Substitutions in a minibinder against a Rhabditida decarboxylase domain protein

The starting design was a helical minibinder of 92 residues, modelled against a pyridoxal-dependent decarboxylase domain protein from Rhabditida. It lay across a helix, several strands and nearby loops of the target. All structures and binding effects described here were predicted, and none was measured.

Target sequence: MEGYRKQINMLMDHAAYFTQRIKETEGYEMVVDSPEFLNICFWYIPSKLRKLDPAEKKARLEKIAPKNKAKMKERGTTMVGYQPDKQRPNFFRMIISNQAITREDLDFLIKEIVDIGESL

Starting binder sequence: GKSFLEEVIAAFDEEFAEELGNSDDPDVRTLFRIAKSLAERFRRGEAPDRRDIRTAQEIFNASPELSREEQIALMAIHLLLQRNGYSLFPDQ

Predicted complex (target, then binder):
């Protein structure tokens, strides 16, 4: 039981850190505002989409997470995914399941999503 | 209530495990059955049933809004799998 407590605390600490960093970074929006679990779901909205009318923004935003993920995978970044949703544009889904992940890894991921998203 | 940490720890306890098995939510009941099956199979040195892993993944993937009980059961499943060399969350 002691090993599980340490493992859970590390995973939850990383999840809380990532959530806070997402909320602090321009262009990100949470799908679920206060995740308690390792499943952190969010959009990145590239700057050129932010002033579009809602219908056009939704249509373009639906394609951001899949295209962004494909380019991240080409670079070897595989710790984030995306999920289709019938009622919402596709969103990123980060699962904080690996205890070896660092805050530096999470910061890199946040920046990479922005950099790629701005080039789409 | 208990903290999320304490509830995940309690999921390995017979009393709390019984409560999850009696949940009104069929997905929670299914996840509890899977967690219990995994624990029993690993104790016997057996591999997990791949259909159970797929079912847990399907419940996880159905919505970003997971109930607290679903999250507890999924965390327990993740921990059991990871410690035995398997993964609930494959590379994405």
């Amino acid at each position: 039981m002691e090993g599980y407590r340490k493992q859970i605390n590390m995973l939850m600490d990383h999840a809380a850190y990532f959530t806070q960093r997402i909320k602090e970074t321009e262009g990100y929006e949470m799908v679920v505002d206060s995740p308690e679990f390792l499943n952190i779901c969010f959009w990145y909205i590239p700057s050129k989409l932010r002033k579009l009318d809602p219908a056009e923004k939704k249509a373009r935003l639906e394609k951001i997470a899949p295209k962004n993920k494909a380019k991240m995978k080409e670079r070897g970044t595989t710790m984030v995914g995306y999920q289709p949703d019938k009622q919402r544009p596709n969103f990123f889904r980060m699962i904080i399941s690996n205890q070896a992940i660092t805050r530096e890894d999470l910061d890199f991921l946040i920046k990479e999503i922005v950099d790629i998203g701005e080039s789409l | 209530g208990k903290s999320f940490l304490e509830e995940v720890i309690a999921a390995f306890d017979e009393e709390f495990a019984e409560e999850l098995g009696n949940s009104d939510d069929p997905d929670v009941r299914t996840l509890f059955r899977i967690a219990k099956s995994l624990a029993e199979r690993f104790r016997r040195g057996e591999a997990p049933d791949r259909r159970d892993i797929r079912t847990a993944q399907e419940i996880f993937n159905a919505s970003p809004e997971l109930s607290r009980e679903e999250q507890i059961a999924l965390m327990a499943i993740h921990l059991l799998l990871q410690r035995n060399g398997y993964s609930l969350f494959p590379d994405q």

The binder's first and fourth helices met the target helix bearing Tyr4, Arg5, Gln7 and Ile8. Its third helix and the following loop covered the strands around target Arg93 and Ile95, while several binder side chains gathered around target Phe37. Each step made one substitution in the parent, the best design up to that point, and was judged against it.

Step 1. L66P left the binder less likely to bind, by the model. Leu66, in the loop before the fourth helix, had rested against target Phe37, whereas proline made no lasting contact. The neighbouring salt bridge from binder Glu65 to target Arg88 also disappeared. Proline's short, rigid ring may have both shortened the reach and constrained the loop.

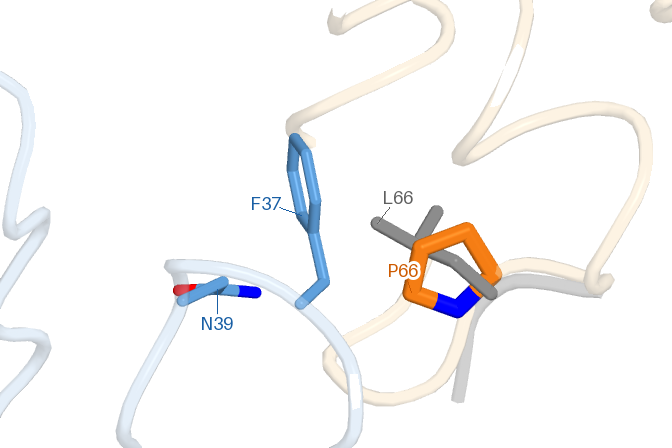
L66P near target Phe37 and Asn39, with the old side chain in gray, the new one in orange and the target's residues in blue. Only one of the repeated predictions is pictured each time, with dashes for its possible hydrogen bonds; some don't hold up in repeat predictions, and the text doesn't count them.

Step 2. F60W lowered the predicted chance of binding. From the third helix, Phe60 had touched target Phe37, Asn39, Arg93 and Ile95. Tryptophan kept Asn39 and Ile95 but let go of the others, suggesting that its larger ring could not settle into the same space.

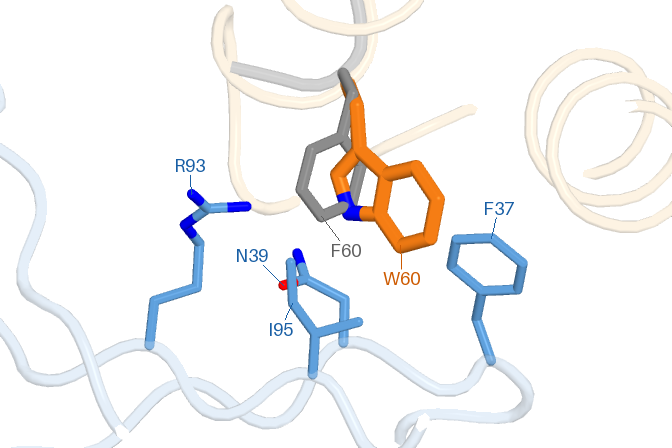
F60W among target Phe37, Asn39, Arg93 and Ile95.

Step 3. D91V made no appreciable difference to the modelled likelihood of binding, and the parent stayed. Asp91, in the binder's tail, had lain against target Thr78 and hydrogen-bonded to it. Valine did neither, and hydrogen bonds from binder His78 and Gln92 went too, so the tail's hold on Thr78 seemed dispensable.

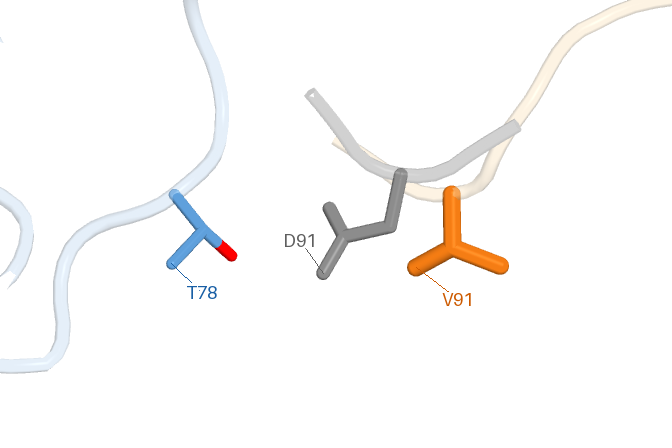
D91V beside target Thr78.

Step 4. With A62N, the model found binding about as likely as before, and the substitution was not kept. Alanine and asparagine alike only grazed target Gln83 from the third helix. The added amide found no steady partner, as might be expected at the rim of an interface.

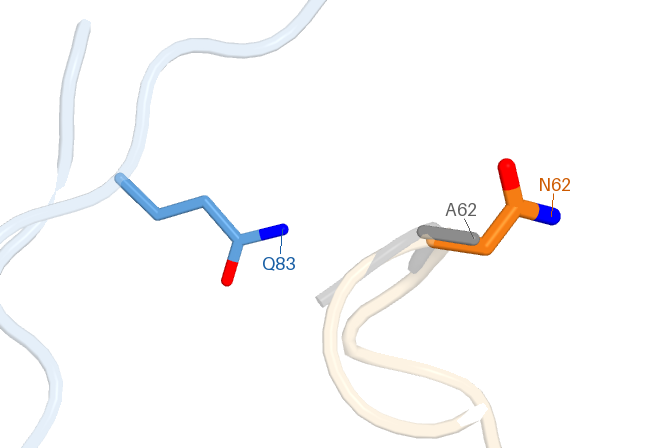
A62N beside target Gln83.

Step 5. R83K left the predicted chance of binding essentially unchanged, so arginine remained. At this position in the fourth helix, both side chains lay against target Tyr4. Each offers a long hydrocarbon stem and a positive tip, which probably made them interchangeable here.

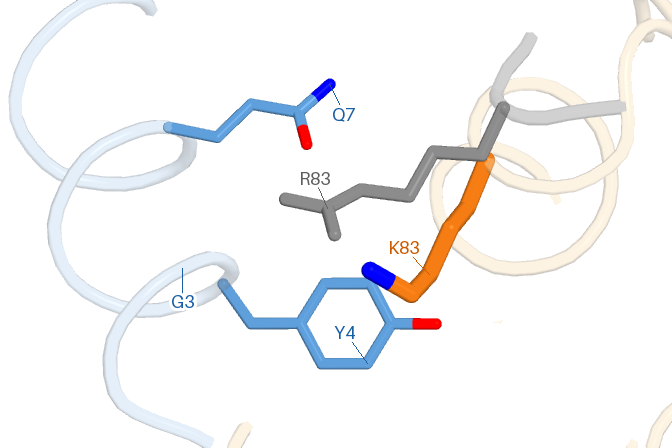
R83K near target Gly3, Tyr4 and Gln7.

Step 6. L79R made binding less likely in the model. Leu79, in the fourth helix, had nestled against target Tyr4, Gln7 and Ile8. Arginine exchanged that fit for a hydrogen bond to Gln7, and binder Ile9, Phe12 and Phe60 lost hydrophobic contacts as well. A long, charged side chain apparently suited this largely nonpolar spot poorly.

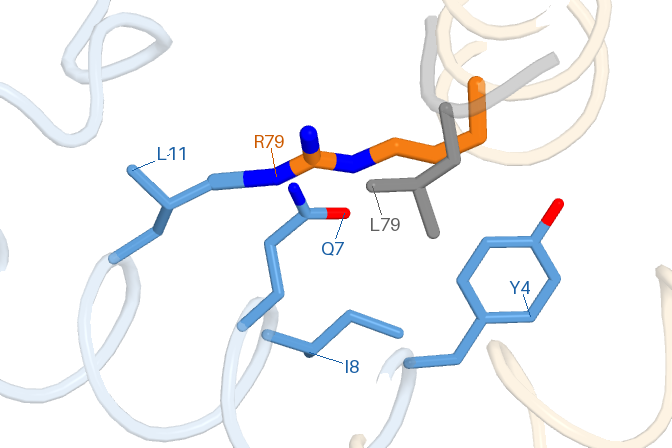
L79R facing target Tyr4, Gln7, Ile8 and Leu11.

Step 7. N61H came out level with the parent in predicted binding and was set aside. Like the asparagine in the third helix, histidine hydrogen-bonded to target Arg93 and, through its own backbone, to target Gln83. The next loop gained backbone hydrogen bonds to target Arg93 and Asn39, while binder Phe60, Leu66 and Leu74 lost touch with target Phe37. The gains and losses may have cancelled.

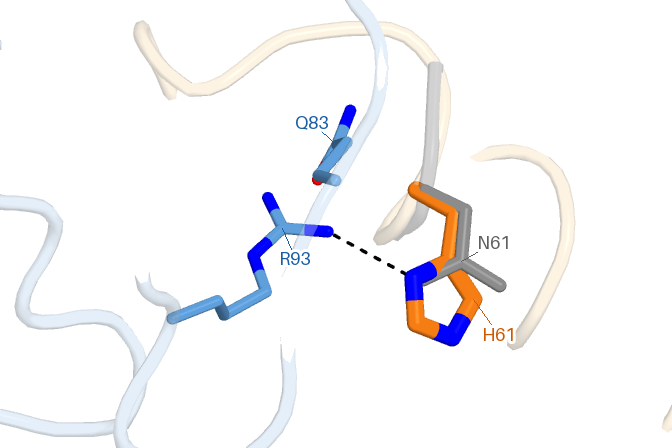
N61H with target Gln83 and Arg93.

Step 8. Q82L was less likely to bind than the parent, by the model. Gln82, in the fourth helix, had bridged two parts of the target, hydrogen-bonding to Gln7 and to the backbone of Ser97. A leucine side chain can form neither bond, and this one merely brushed both residues. Binder Leu66 and Gln71 also loosened their hold on target Phe37. The position appeared to need a polar group.

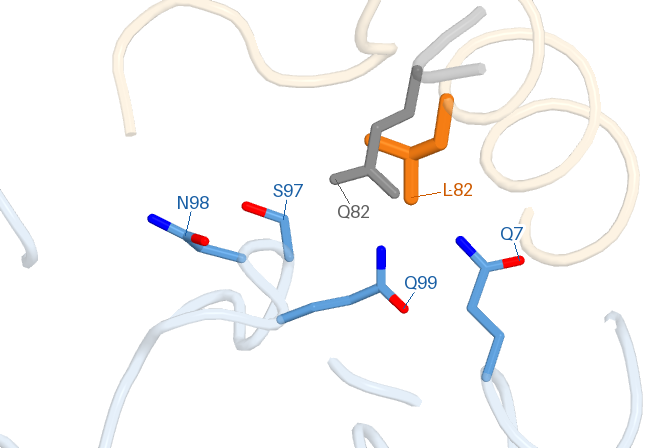
Q82L near target Gln7, Ser97, Asn98 and Gln99.

Step 9. A39S had little effect on the modelled prospect of binding and was not retained. The position lay in the binder's second helix, where neither alanine nor serine made steady contact with the target. A small change away from the interface was evidently tolerated.

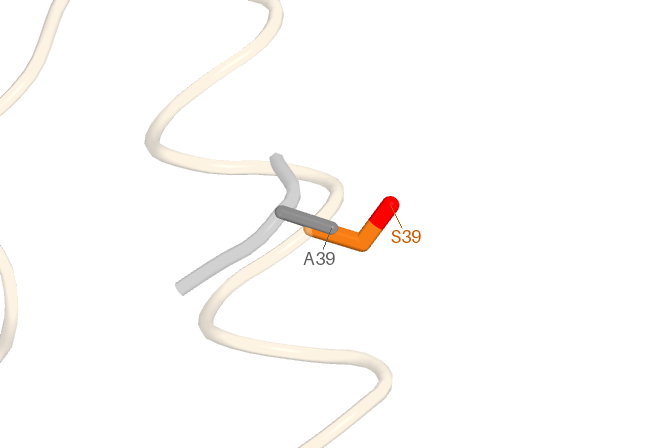
A39S, with no target residue close enough to be drawn.

Step 10. H78R reduced the likelihood of binding, as predicted. His78, in the fourth helix, had sat against target Ser97 and hydrogen-bonded to its backbone. Arginine touched Ser97 and Ile95 but lost that bond. Although the loop after the third helix gained contacts, the first helix shed some with target Met1, Tyr4 and Arg5, hinting that the longer side chain had shifted the binder.

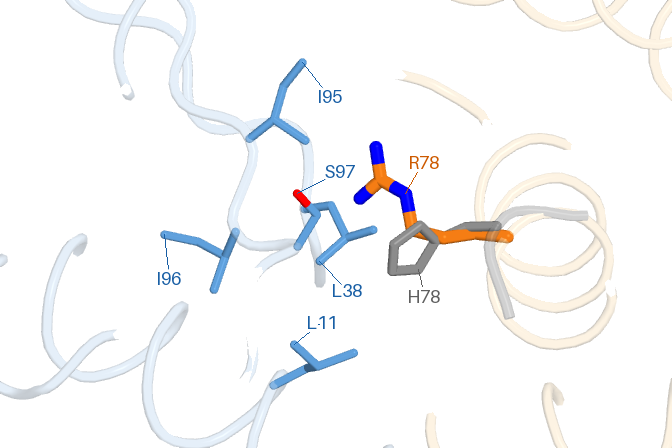
H78R near target Leu11, Leu38, Ile95, Ile96 and Ser97.

Step 11. After F60A, the model judged the binder less likely to bind. Removing the ring erased its packing with target Phe37, Asn39, Arg93 and Ile95, leaving only a backbone hydrogen bond to Arg93. Taken with the tryptophan result, this suggested a site that phenylalanine filled well, with alanine too small and tryptophan too bulky.

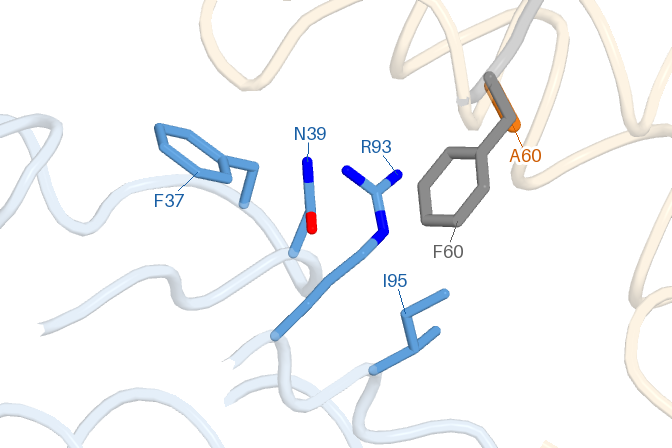
F60A among target Phe37, Asn39, Arg93 and Ile95.

Step 12. L79Y brought the predicted chance of binding down. Tyrosine touched and hydrogen-bonded to target Gln7 but gave up leucine's contacts with Tyr4 and Ile8. Binder Ile9 and Phe12 again lost contacts on the target. As with arginine, a new hydrogen bond seemed poor compensation for a close hydrophobic fit.

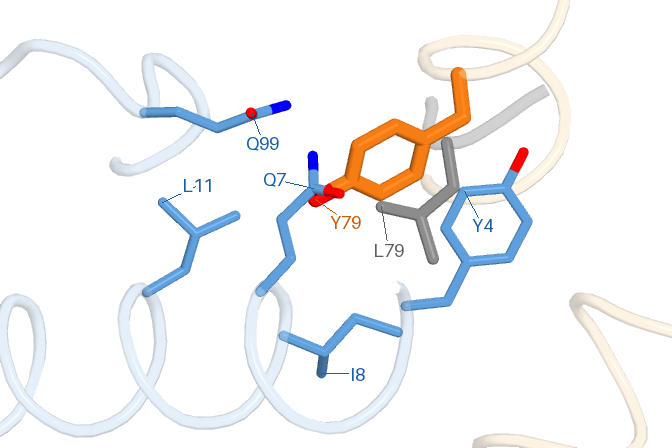
L79Y facing target Tyr4, Gln7, Ile8, Leu11 and Gln99.

Step 13. L5E made the binder more likely to bind, by the model, and this design became the parent. Leu5, in the first helix, had leaned on target Arg5 and Ile8. Glutamate kept the Ile8 contact, hydrogen-bonded to target Asn9 and formed a salt bridge with Arg5, while binder Glu6 lost its own bridge to that residue. A polar tip probably suited these polar neighbours better, with the stem still able to cover Ile8.

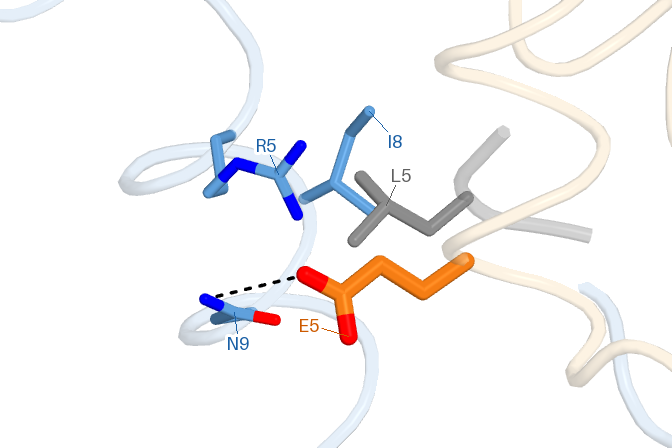
L5E with target Arg5, Ile8 and Asn9.

Step 14. L66P, now added to L5E, again left the design less likely to bind in the model. Leu66 only skimmed target Phe37 in this parent, so losing that contact could hardly explain the result. Binder Pro64 gained a backbone hydrogen bond to target Asn39, but the salt bridge from binder Glu65 to target Arg88 broke once more. That repetition pointed toward an altered loop shape.

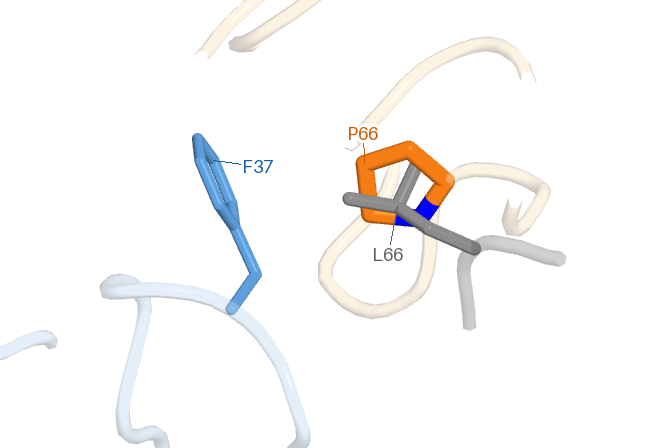
L66P beside target Phe37.

Step 15. L79F made predicted binding far less likely. Phenylalanine kept target Tyr4 and Ile8 and reached Leu11, but lost Gln7. Around it, binder Phe12 parted from target Tyr4, Leu74 from target Phe37, and Gln82 lost its hydrogen bond to target Gln7. Hydrophobicity alone was therefore not enough. Arginine, tyrosine and phenylalanine are all larger than leucine, and each may have pushed neighbouring contacts apart.

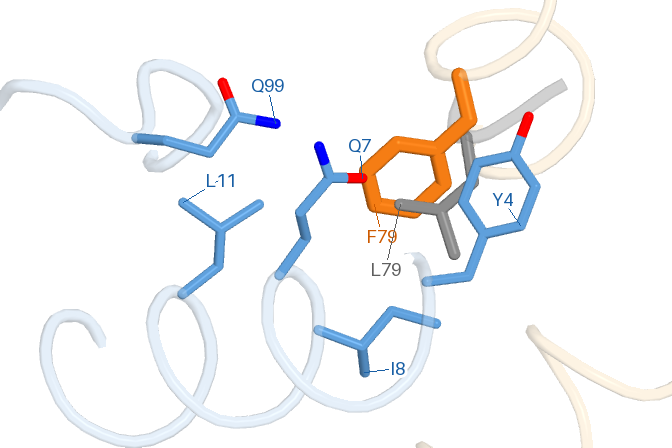
L79F facing target Tyr4, Gln7, Ile8, Leu11 and Gln99.

Step 16. Q71A was far more likely to bind, by the model, and L5E+Q71A became the parent. Gln71, in the fourth helix, had touched target Phe37 and hydrogen-bonded to its backbone. Alanine gave up the bond and lay against both Glu36 and Phe37. Binder Phe4 left Phe37 but, along with Met75, gained contact with target Ile8, and binder Pro64 formed a backbone hydrogen bond to target Asn39. The smaller side chain may have let the helix seat more snugly, outweighing the lost bond.

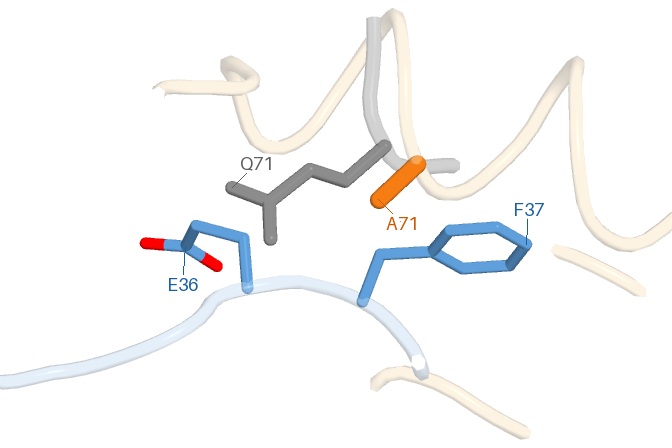
Q71A against target Glu36 and Phe37.

Step 17. With P64I, the modelled chance of binding fell sharply. Pro64, in the loop after the third helix, had fitted against target Val31, Val32, Cys41 and Phe91. Isoleucine retained most of these but lost Val31 and the backbone hydrogen bond to target Asn39. Binder Arg83 also lost a hydrogen bond to target Gln7. Proline probably supplied both a compact hydrophobic surface and a backbone shape suited to this site.

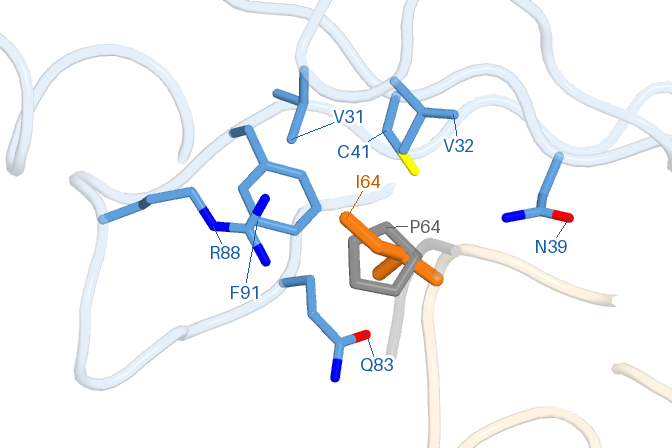
P64I near target Val31, Val32, Asn39, Cys41, Gln83, Arg88 and Phe91.

Step 18. L74I gave a design the model considered less likely to bind. Both isomers touched target Phe37 from the fourth helix, so the direct contact did not explain the decline. Next door, binder Met75 lost target Leu11 and Met12. Isoleucine branches close to the backbone and may have nudged the helix or its neighbour.

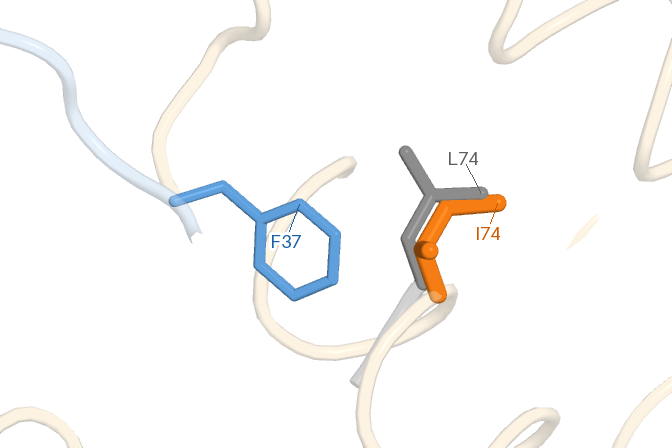
L74I beside target Phe37.

Step 19. E5Q left the binder about as likely to bind, by the model, and glutamate stayed. Glutamine kept the contacts with target Arg5, Ile8 and Asn9, replacing the salt bridge with a hydrogen bond to the backbone of Arg5. The earlier gain over leucine thus seemed to owe more to a polar side chain of this length than to its charge.

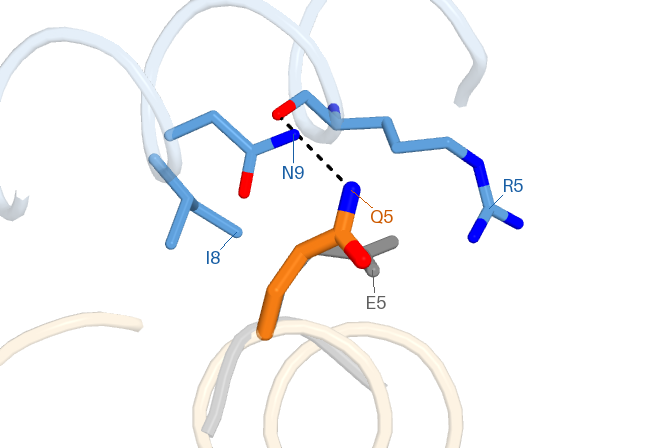
E5Q with target Arg5, Ile8 and Asn9.

The best design overall was L5E+Q71A. By the model, it was far more likely to bind than the starting design, and its interface was predicted with confidence.

Final binder sequence: GKSFEEEVIAAFDEEFAEELGNSDDPDVRTLFRIAKSLAERFRRGEAPDRRDIRTAQEIFNASPELSREEAIALMAIHLLLQRNGYSLFPDQ

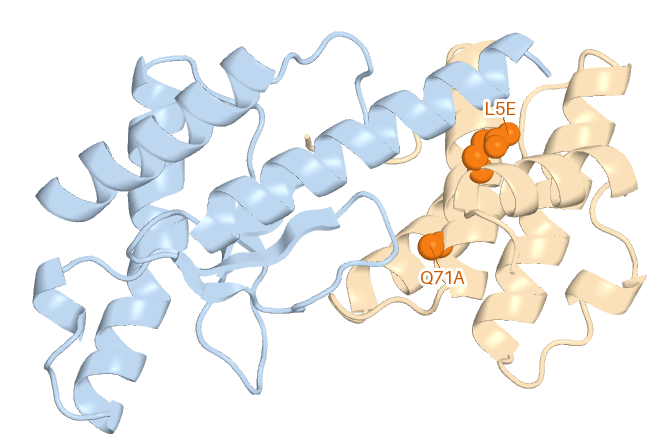
The whole final complex, with the target in pale blue, the binder in pale orange and the side chains that differ from the start as orange spheres.

The predictions favored close hydrophobic fits of the right size: binder Leu79 against target Tyr4 and Ile8, Phe60 between target Phe37 and Ile95, Pro64 against target Val31, Val32, Cys41 and Phe91, and Leu74 on target Phe37. Beside target Glu36 and Phe37, they much preferred a small alanine at binder position 71 to a hydrogen-bonding glutamine. Binder Phe4, Val8, Ile9, Phe12 and Met75 also covered the target helix, though they were never varied.

Polar side chains were favored where the target offered partners: glutamate or glutamine at binder position 5 for target Arg5 and Asn9, His78 for the backbone of target Ser97, and Gln82 for that backbone and target Gln7. Binder positions 39, 61, 62, 83 and 91 tolerated the substitutions tried. The model counted against larger residues at binder positions 60, 78 and 79, alanine at 60, isoleucine at 64 or 74, proline at 66 and leucine at 82.